The target is a helix-turn-helix domain protein from an unclassified Caudoviricetes virus.

Target sequence: MQSIQTIVTRLVKNYLNNSGITQKTLAAALGITQPTLSRKLTGIRTWSLDELDQLIQIGVPIGLDVFGAAINEEYAQKESK

Starting minibinder sequence: SKEEEEVRKQKEELIFNLKLAERMVKDNKEALSFVSSFKKRVESIKESDITSDELLEEFKDFLIKLKEILASN

The predicted pose of the binder on its target:
């Protein structure tokens, strides 16, 4: 099953790009360090449930659609074979 | 077995997804009950009793029904 972690990371990157805020500013809003945020954005570390809640409150568009996207990507991988 | 290990990993990822879904729907009592019930089912599944494809299909069906619950007033 495709993990939502990759999808969420993509949404956060899009949010940073669209909003113009810095990684430093986002890290502060999440209560984590900028190096920690960088590791999450590169996929080295995962997002916790509490961090996902904070991202939603900040305005990152993490909704039920992320689960549908994960399912669709999994089915697409199986059909391409 | 290799297949059981794959199912185990999928269960862990699905349980995480369902915990997040519970938070997303916490203010809708019917939806929350539906999500929590499915989460408990997934937690109880023995890896030897289901395939990876079957678990994915159950999650798809679950998501369809959850969207229907949220769409009804």
């Amino acid at each position: 099953m495709q993990s939502i972690q990759t999808i969420v990371t993509r949404l956060v990157k899009n949010y940073l790009n669209n909003s113009g805020i810095t990684q430093k500013t986002l890290a502060a809003a999440l209560g984590i360090t900028q190096p920690t945020l960088s590791r999450k954005l590169t996929g080295i570390r995962t997002w916790s449930l509490d961090e996902l809640d904070q991202l939603i409150q900040i305005g990152v568009p993490i909704g039920l659609d992320v689960f549908g996207a994960a399912i669709n990507e999994e089915y697409a991988q199986k059909e391409s074979k | 077995s290799k297949e059981e290990e794959e199912v185990r990993k999928q269960k862990e990822e699905l349980i995480f997804n369902l915990k997040l879904a519970e938070r997303m729907v916490k203010d809708n009592k019917e939806a929350l009950s539906f999500v929590s019930s499915f989460k408990k089912r997934v937690e109880s599944i023995k890896e030897s009793d289901i395939t990876s494809d079957e678990l994915l299909e159950e999650f798809k069906d679950f998501l369809i029904k959850l969207k229907e619950i949220l769409a009804s007033n």

Nothing here has been measured: all structures and effects on binding are a model's predictions.

The first design changes the binder's arginine 23 to alanine and leucine 63 to glutamate. Arg23, on helix 1, lies against target Leu49 and forms salt bridges with target Asp50 and Asp53. Leu63, on helix 3, rests on target Phe67 and Ile71. The calculation strongly disfavors the pair and finds no reliable bound arrangement. Losing salt bridges and pressing a charge against nonpolar side chains could each be costly. The starting sequence remains the baseline.

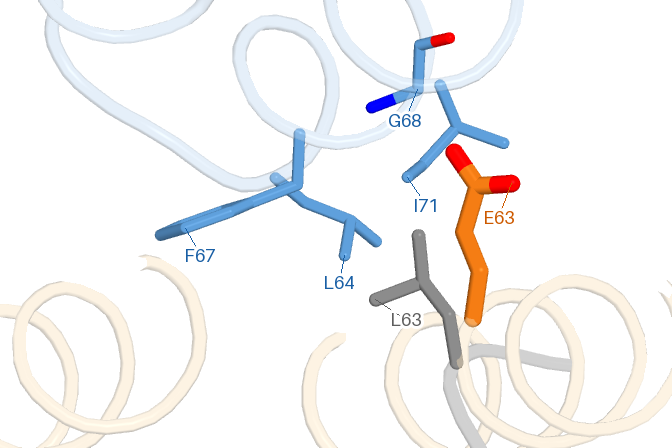
Leucine 63 to glutamate near target Leu64, Phe67 and Ile71, with the old side chain gray, the new one orange and target residues blue. Each close-up shows one of several predicted models, with close polar atoms joined by dashes; the text goes by what most predictions agree on, which may be fewer bonds.

The next design mutates aspartate 53 to valine and glutamate 57 to tyrosine on binder helix 3, where they make a salt bridge to target Lys78 and a hydrogen bond to target Tyr75, respectively. The score is essentially unchanged, and the baseline stays. Val53 only grazes the target, while Tyr57 lies against Tyr75. Either the two polar links are worth little or new packing offsets their loss.

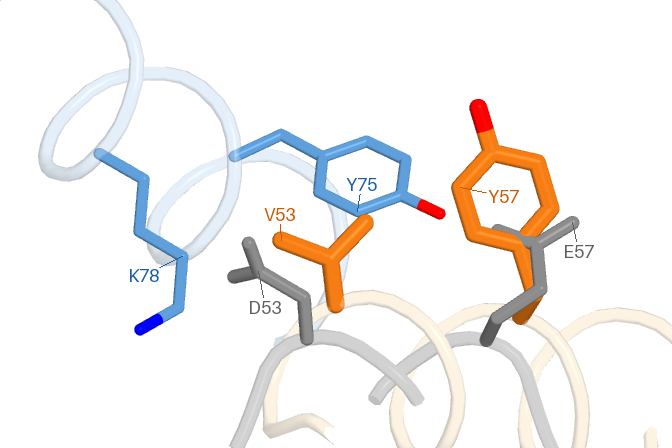
Aspartate 53 to valine and glutamate 57 to tyrosine, with target Tyr75 and Lys78.

On helix 1, leucine 14 to valine accompanies phenylalanine 16 to methionine. Leu14 has no lasting contact, whereas Phe16 sits against target Ile4, Leu49 and Leu52. This design is far inferior by the score, and the model cannot place it with confidence. A flexible chain may cover that hydrophobic patch less well than a flat ring, though valine could also weaken the helix.

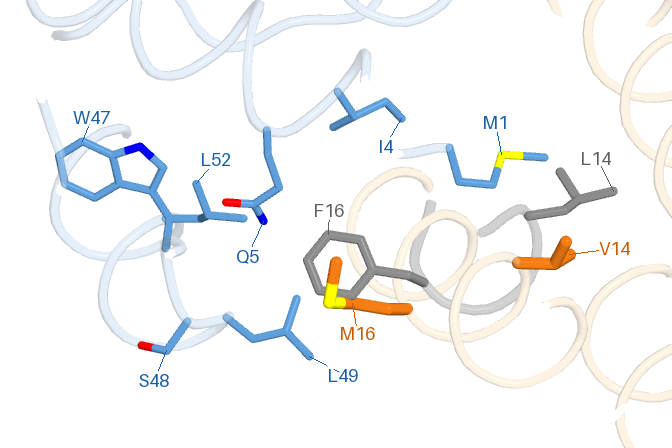
Phenylalanine 16 to methionine and leucine 14 to valine, with target Ile4, Leu49 and Leu52.

Glutamine 10 to leucine is paired with asparagine 17 to alanine. Gln10 just brushes target Met1, and Asn17 leans on target Phe67. Together the mutations are predicted to impair binding. Leu10 settles against Met1 and Ala17 still reaches Phe67, so the contacts offer no clear explanation.

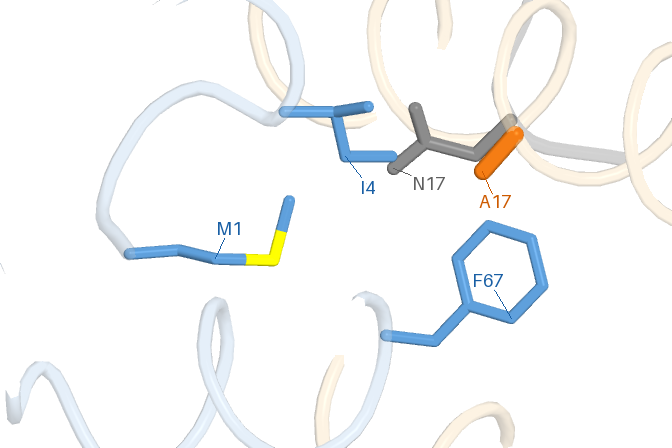
Asparagine 17 to alanine, with target Met1, Ile4 and Phe67.

Another design takes binder aspartate 53 to glutamine and leucine 63 to methionine. The first residue pairs with target Lys78, and the second touches target Phe67 and Ile71. The result is much inferior by the score. Gln53 loses the salt bridge, Met63 keeps both partners, and binder Leu66 parts from target Leu64. Since the bridge was lost earlier without a net penalty, suspicion falls on position 63, where leucine's branched shape may matter.

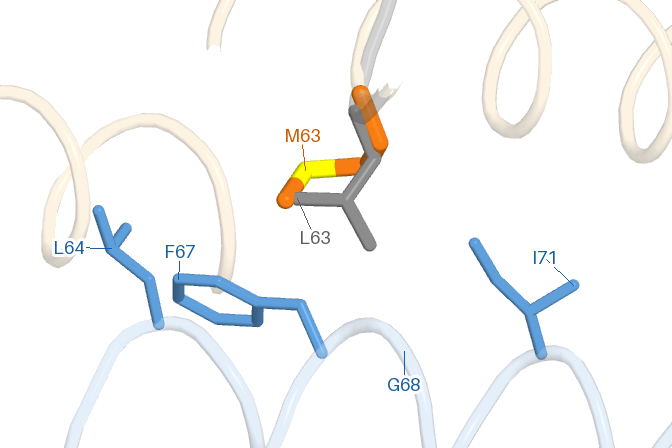
Leucine 63 to methionine, with target Leu64, Phe67 and Ile71.

Phenylalanine 16 to tryptophan enlarges the ring that meets target Ile4, Leu49 and Leu52, while glutamate 57 to aspartate shortens the hydrogen-bond partner of target Tyr75. The calculation disfavors the combination. Both new residues retain those contacts, leaving the cause uncertain, although the larger ring may fit less comfortably.

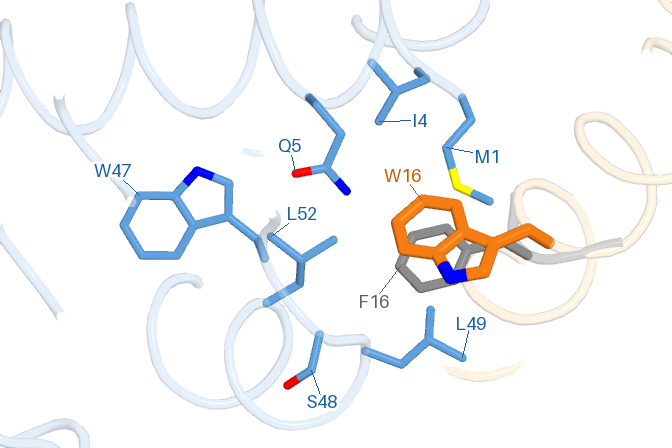
Phenylalanine 16 to tryptophan, with target Ile4, Trp47, Leu49 and Leu52.

On helix 2, the mutations are lysine 40 to aspartate and arginine 41 to tyrosine. Neither original residue has a persistent contact with the target. Predicted binding is about the same, and the baseline is retained. The replacements also stay clear of the interface, which probably explains why even a charge reversal is tolerated.

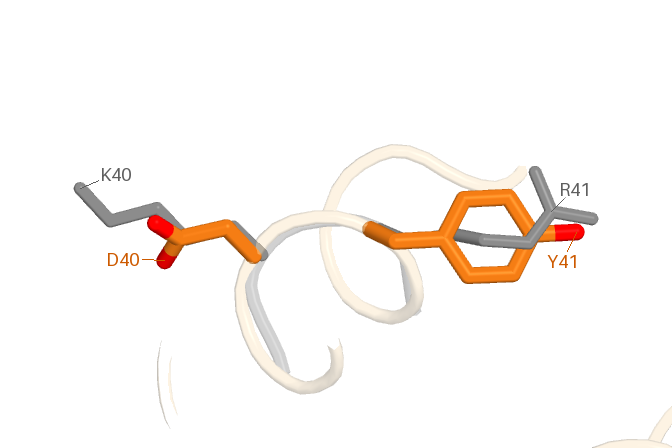
Lysine 40 to aspartate and arginine 41 to tyrosine, with no target residue near enough to draw.

The following design combines glutamate 13 to valine with leucine 56 to phenylalanine. Glu13 touches target Ser3, and Leu56, on helix 3, lies against target Ile71, Glu74 and Tyr75. The pair is inferior by the score. Val13 leaves Ser3 and only skims target Met1 and Gln2. Phe56 keeps its neighbors, and binder Lys60 gains a hydrogen bond to Tyr75, but binder Leu66 loses target Leu64. The shorter reach at 13 or the added bulk at 56 could be responsible.

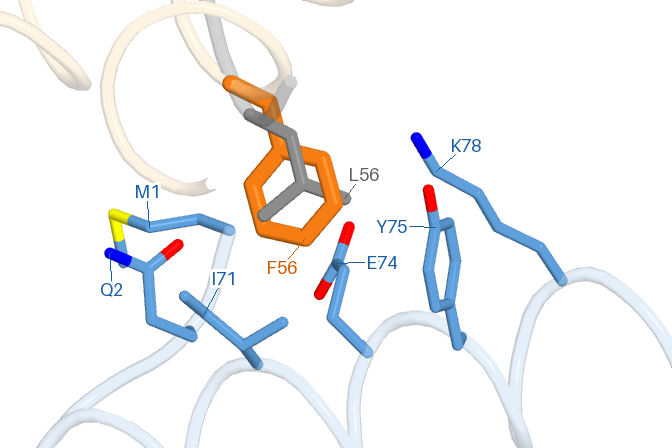
Leucine 56 to phenylalanine, with target Ile71, Glu74 and Tyr75.

Leucine 14 to tyrosine comes with phenylalanine 16 to lysine, altering one residue without a regular target partner and one that covers target Ile4, Leu49 and Leu52. The mutations are predicted to impair binding severely, and no dependable complex emerges. A likely reason is that lysine would have to shed water from its charge on a surface that offers no compensating acid.

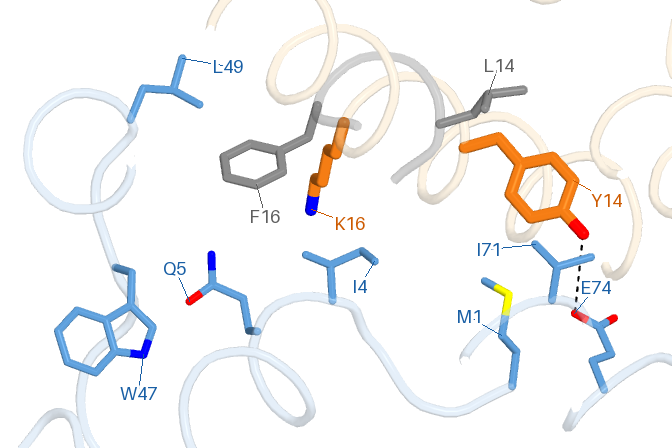
Phenylalanine 16 to lysine and leucine 14 to tyrosine, with target Ile4, Trp47, Leu49 and Ile71.

Phenylalanine 16 to tyrosine adds a hydroxyl to the ring on that same patch, and binder aspartate 53 to tryptophan replaces the salt-bridge partner of target Lys78. This design is disfavored by the calculation. Tyr16 hydrogen-bonds to target Gln5 and the backbone of target Trp47, but no longer touches Ile4. Trp53 lies on target Tyr75 and Lys78. Binder Glu6 now pairs with Lys78, while binder Glu13 comes close to the like-charged target Glu74. The new polar bonds may not repay that repulsion and the lost hydrophobic contact.

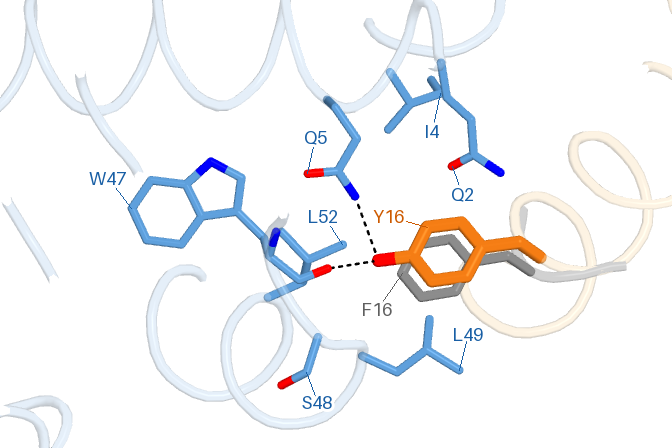
Phenylalanine 16 to tyrosine, with target Ile4, Gln5, Trp47 and Leu49.

Phenylalanine 16 to methionine returns, now with alanine 21 to isoleucine. Phe16 spans target Ile4, Leu49 and Leu52, and Ala21 touches target Phe67. By the score, the design is far inferior. Ile21 reaches target Leu64 as well as Phe67, but Met16 keeps only a glancing contact with Leu49. Both designs containing Met16 fare badly, which suggests that this patch needs the ring, although neither isolates the mutation.

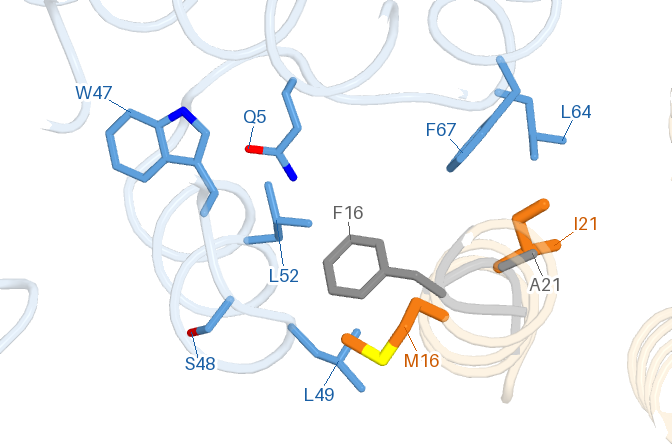
Phenylalanine 16 to methionine and alanine 21 to isoleucine, with target Leu49, Leu52, Leu64 and Phe67.

Next come alanine 21 to phenylalanine, beside target Phe67, and leucine 56 to glutamine, against target Ile71, Glu74 and Tyr75. The calculation heavily disfavors them and leaves the binder's placement uncertain. A rigid ring may crowd position 21, or a polar amide may be a poor neighbor for Ile71.

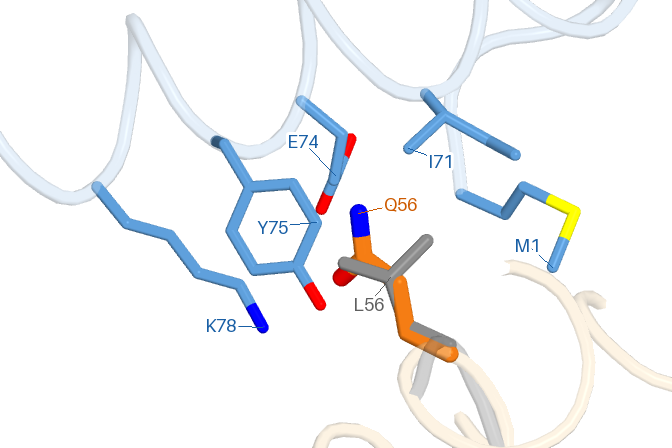
Leucine 56 to glutamine, with the variant laid onto the earlier design's pose near target Ile71, Glu74 and Tyr75.

Lysine 19 to alanine is combined with arginine 23 to tyrosine. Both original side chains lie along target Leu49, and Arg23 also pairs with target Asp50 and Asp53. The design is predicted to impair binding greatly, with no trustworthy docked structure. As in the first design, the positive charge facing the two aspartates is gone, a plausible common cause. Alanine would also leave Leu49 less covered.

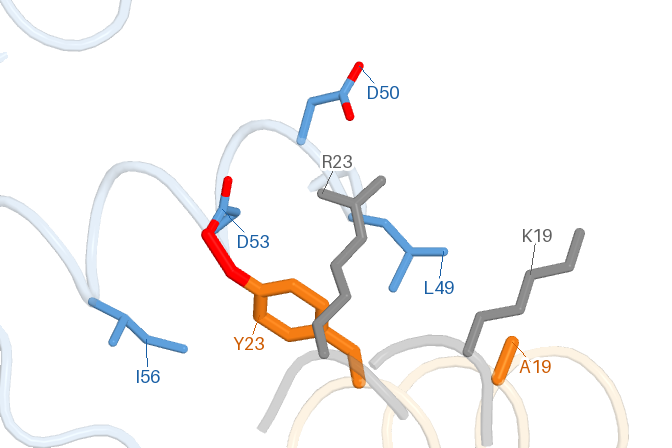
Arginine 23 to tyrosine and lysine 19 to alanine, with target Leu49, Asp50 and Asp53.

Adjacent residues on helix 1 change in the next design: leucine 20 to phenylalanine and alanine 21 to methionine. Leu20 contacts target Leu49, Leu52 and Phe67, and Ala21 contacts Phe67. The design is superior by the score and becomes the baseline, carrying both mutations forward. Phe20 keeps leucine's partners and adds target Ile4, Ile56 and Ile62, while Met21 stays on Phe67. Some packing by binder Arg23, Met24 and Leu66 is lost. The ring probably fills a hydrophobic pocket more completely, though methionine, more adaptable than isoleucine or phenylalanine at 21, may also contribute.

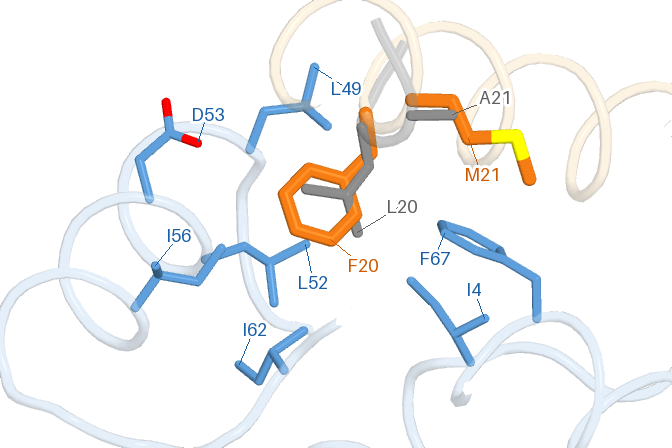
Leucine 20 to phenylalanine and alanine 21 to methionine, with target Ile4, Leu49, Leu52, Ile56, Ile62 and Phe67.

From this baseline, the mutations are lysine 19 to valine and lysine 60 to phenylalanine. Lys19 flanks target Leu49, and Lys60 lightly touches target Ile71 and Tyr75. The calculation strongly disfavors the design and does not settle on a credible complex. Lys19 has again been shortened, so its reach or charge may matter, but a bulky ring at 60 could equally interfere.

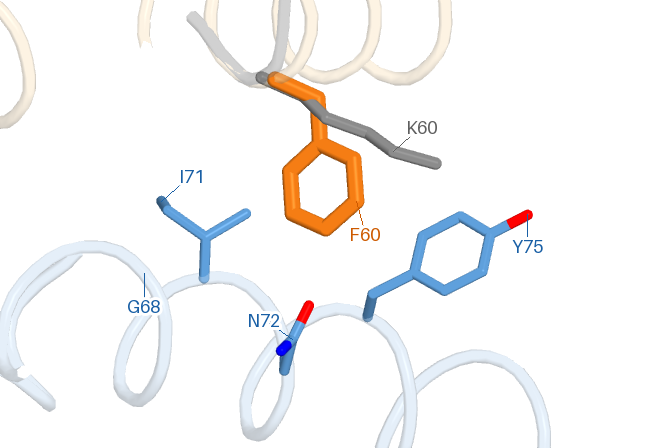
Lysine 60 to phenylalanine, with target Gly68, Ile71, Asn72 and Tyr75.

Glutamate 13 to aspartate shortens a residue that now grazes target Met1, Gln2 and Ser3, and phenylalanine 20 to tyrosine puts a hydroxyl on the ring in the hydrophobic pocket. A large impairment of binding is predicted. Asp13 has no stable contact, and Tyr20 loses target Ile4 and Phe67. Binder Met24 also leaves Phe67, and binder Leu56 leaves target Ile71 and Tyr75. The pocket probably accommodates a hydroxyl poorly, although the shorter acid may share the blame.

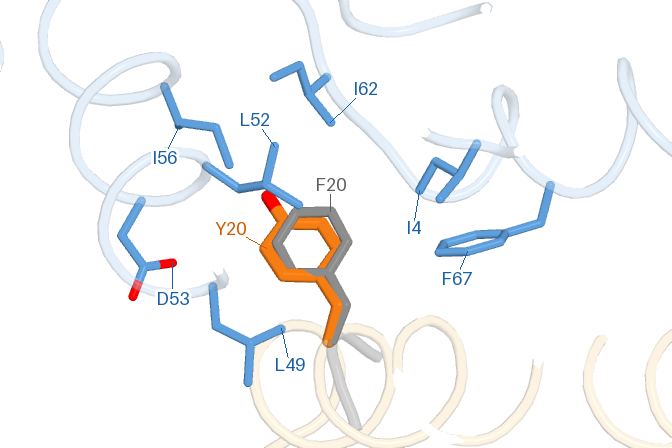
Phenylalanine 20 to tyrosine, with target Ile4, Leu49, Leu52, Ile56, Ile62 and Phe67.

Glutamate 22 to arginine is paired with phenylalanine 59 to tyrosine. Glu22, on helix 1, has no sustained target contact, while Phe59, on helix 3, rests on target Phe67 and Ile71. The calculation favors this design, and both mutations enter the baseline. Arg22 remains off the interface, and Tyr59 keeps Ile71 but exchanges Phe67 for target Gln2. Binder Lys9 meets target Met1, binder Glu13 hydrogen-bonds to target Ser3, and binder Lys60 settles on Ile71. Helix 3 gives up its salt bridge to target Lys78 and its hydrogen bond to target Tyr75. A hydroxyl may suit this position near the target's more polar N-terminus, though the charge reversal at 22 could also help.

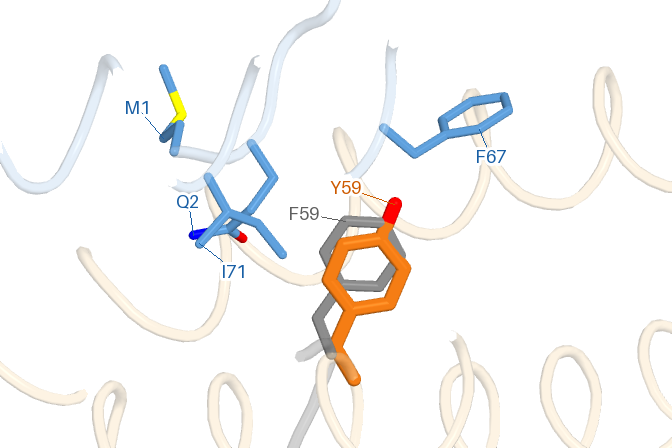
Phenylalanine 59 to tyrosine, with target Met1, Gln2, Phe67 and Ile71.

This last design, carrying Phe20, Met21, Arg22 and Tyr59, is the best overall. It is far superior to the start by the score, and its interface is predicted with confidence.

Final sequence: SKEEEEVRKQKEELIFNLKFMRRMVKDNKEALSFVSSFKKRVESIKESDITSDELLEEYKDFLIKLKEILASN

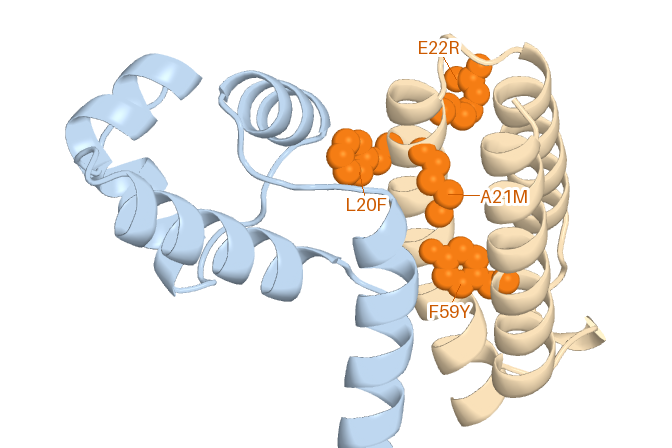
The whole final complex, with the target pale blue, the binder pale orange and side chains that differ from the start as orange spheres.

For this target, the predictions favor a hydrophobic core with polar contacts at its edges. Binder helix 1 supplies most of it: Phe16 on target Leu49 and Leu52, Phe20 in the pocket bounded by target Ile4, Leu49, Leu52, Ile56, Ile62 and Phe67, and flexible Met21 and Met24 on Phe67. Helix 3 adds Leu63 on Phe67, with Leu56, Tyr59 and Lys60 around target Ile71.

At one edge, the favored binder keeps long, basic side chains, with Lys19 along target Leu49 and Arg23 paired with target Asp50 and Asp53. At the other, its Gln10, Glu13 and Asn17 hydrogen-bond to target Gln2 and Ser3. Links to target Tyr75 and Lys78 appear dispensable, and binder positions 40 and 41 seem tolerant.

Because the mutations come in pairs, single-residue lessons remain inferences. With that caution, the predictions argue against replacing Phe16, Leu56 or Leu63, adding a hydroxyl at 20, shortening Glu13 or Lys19, and removing the charge of Arg23.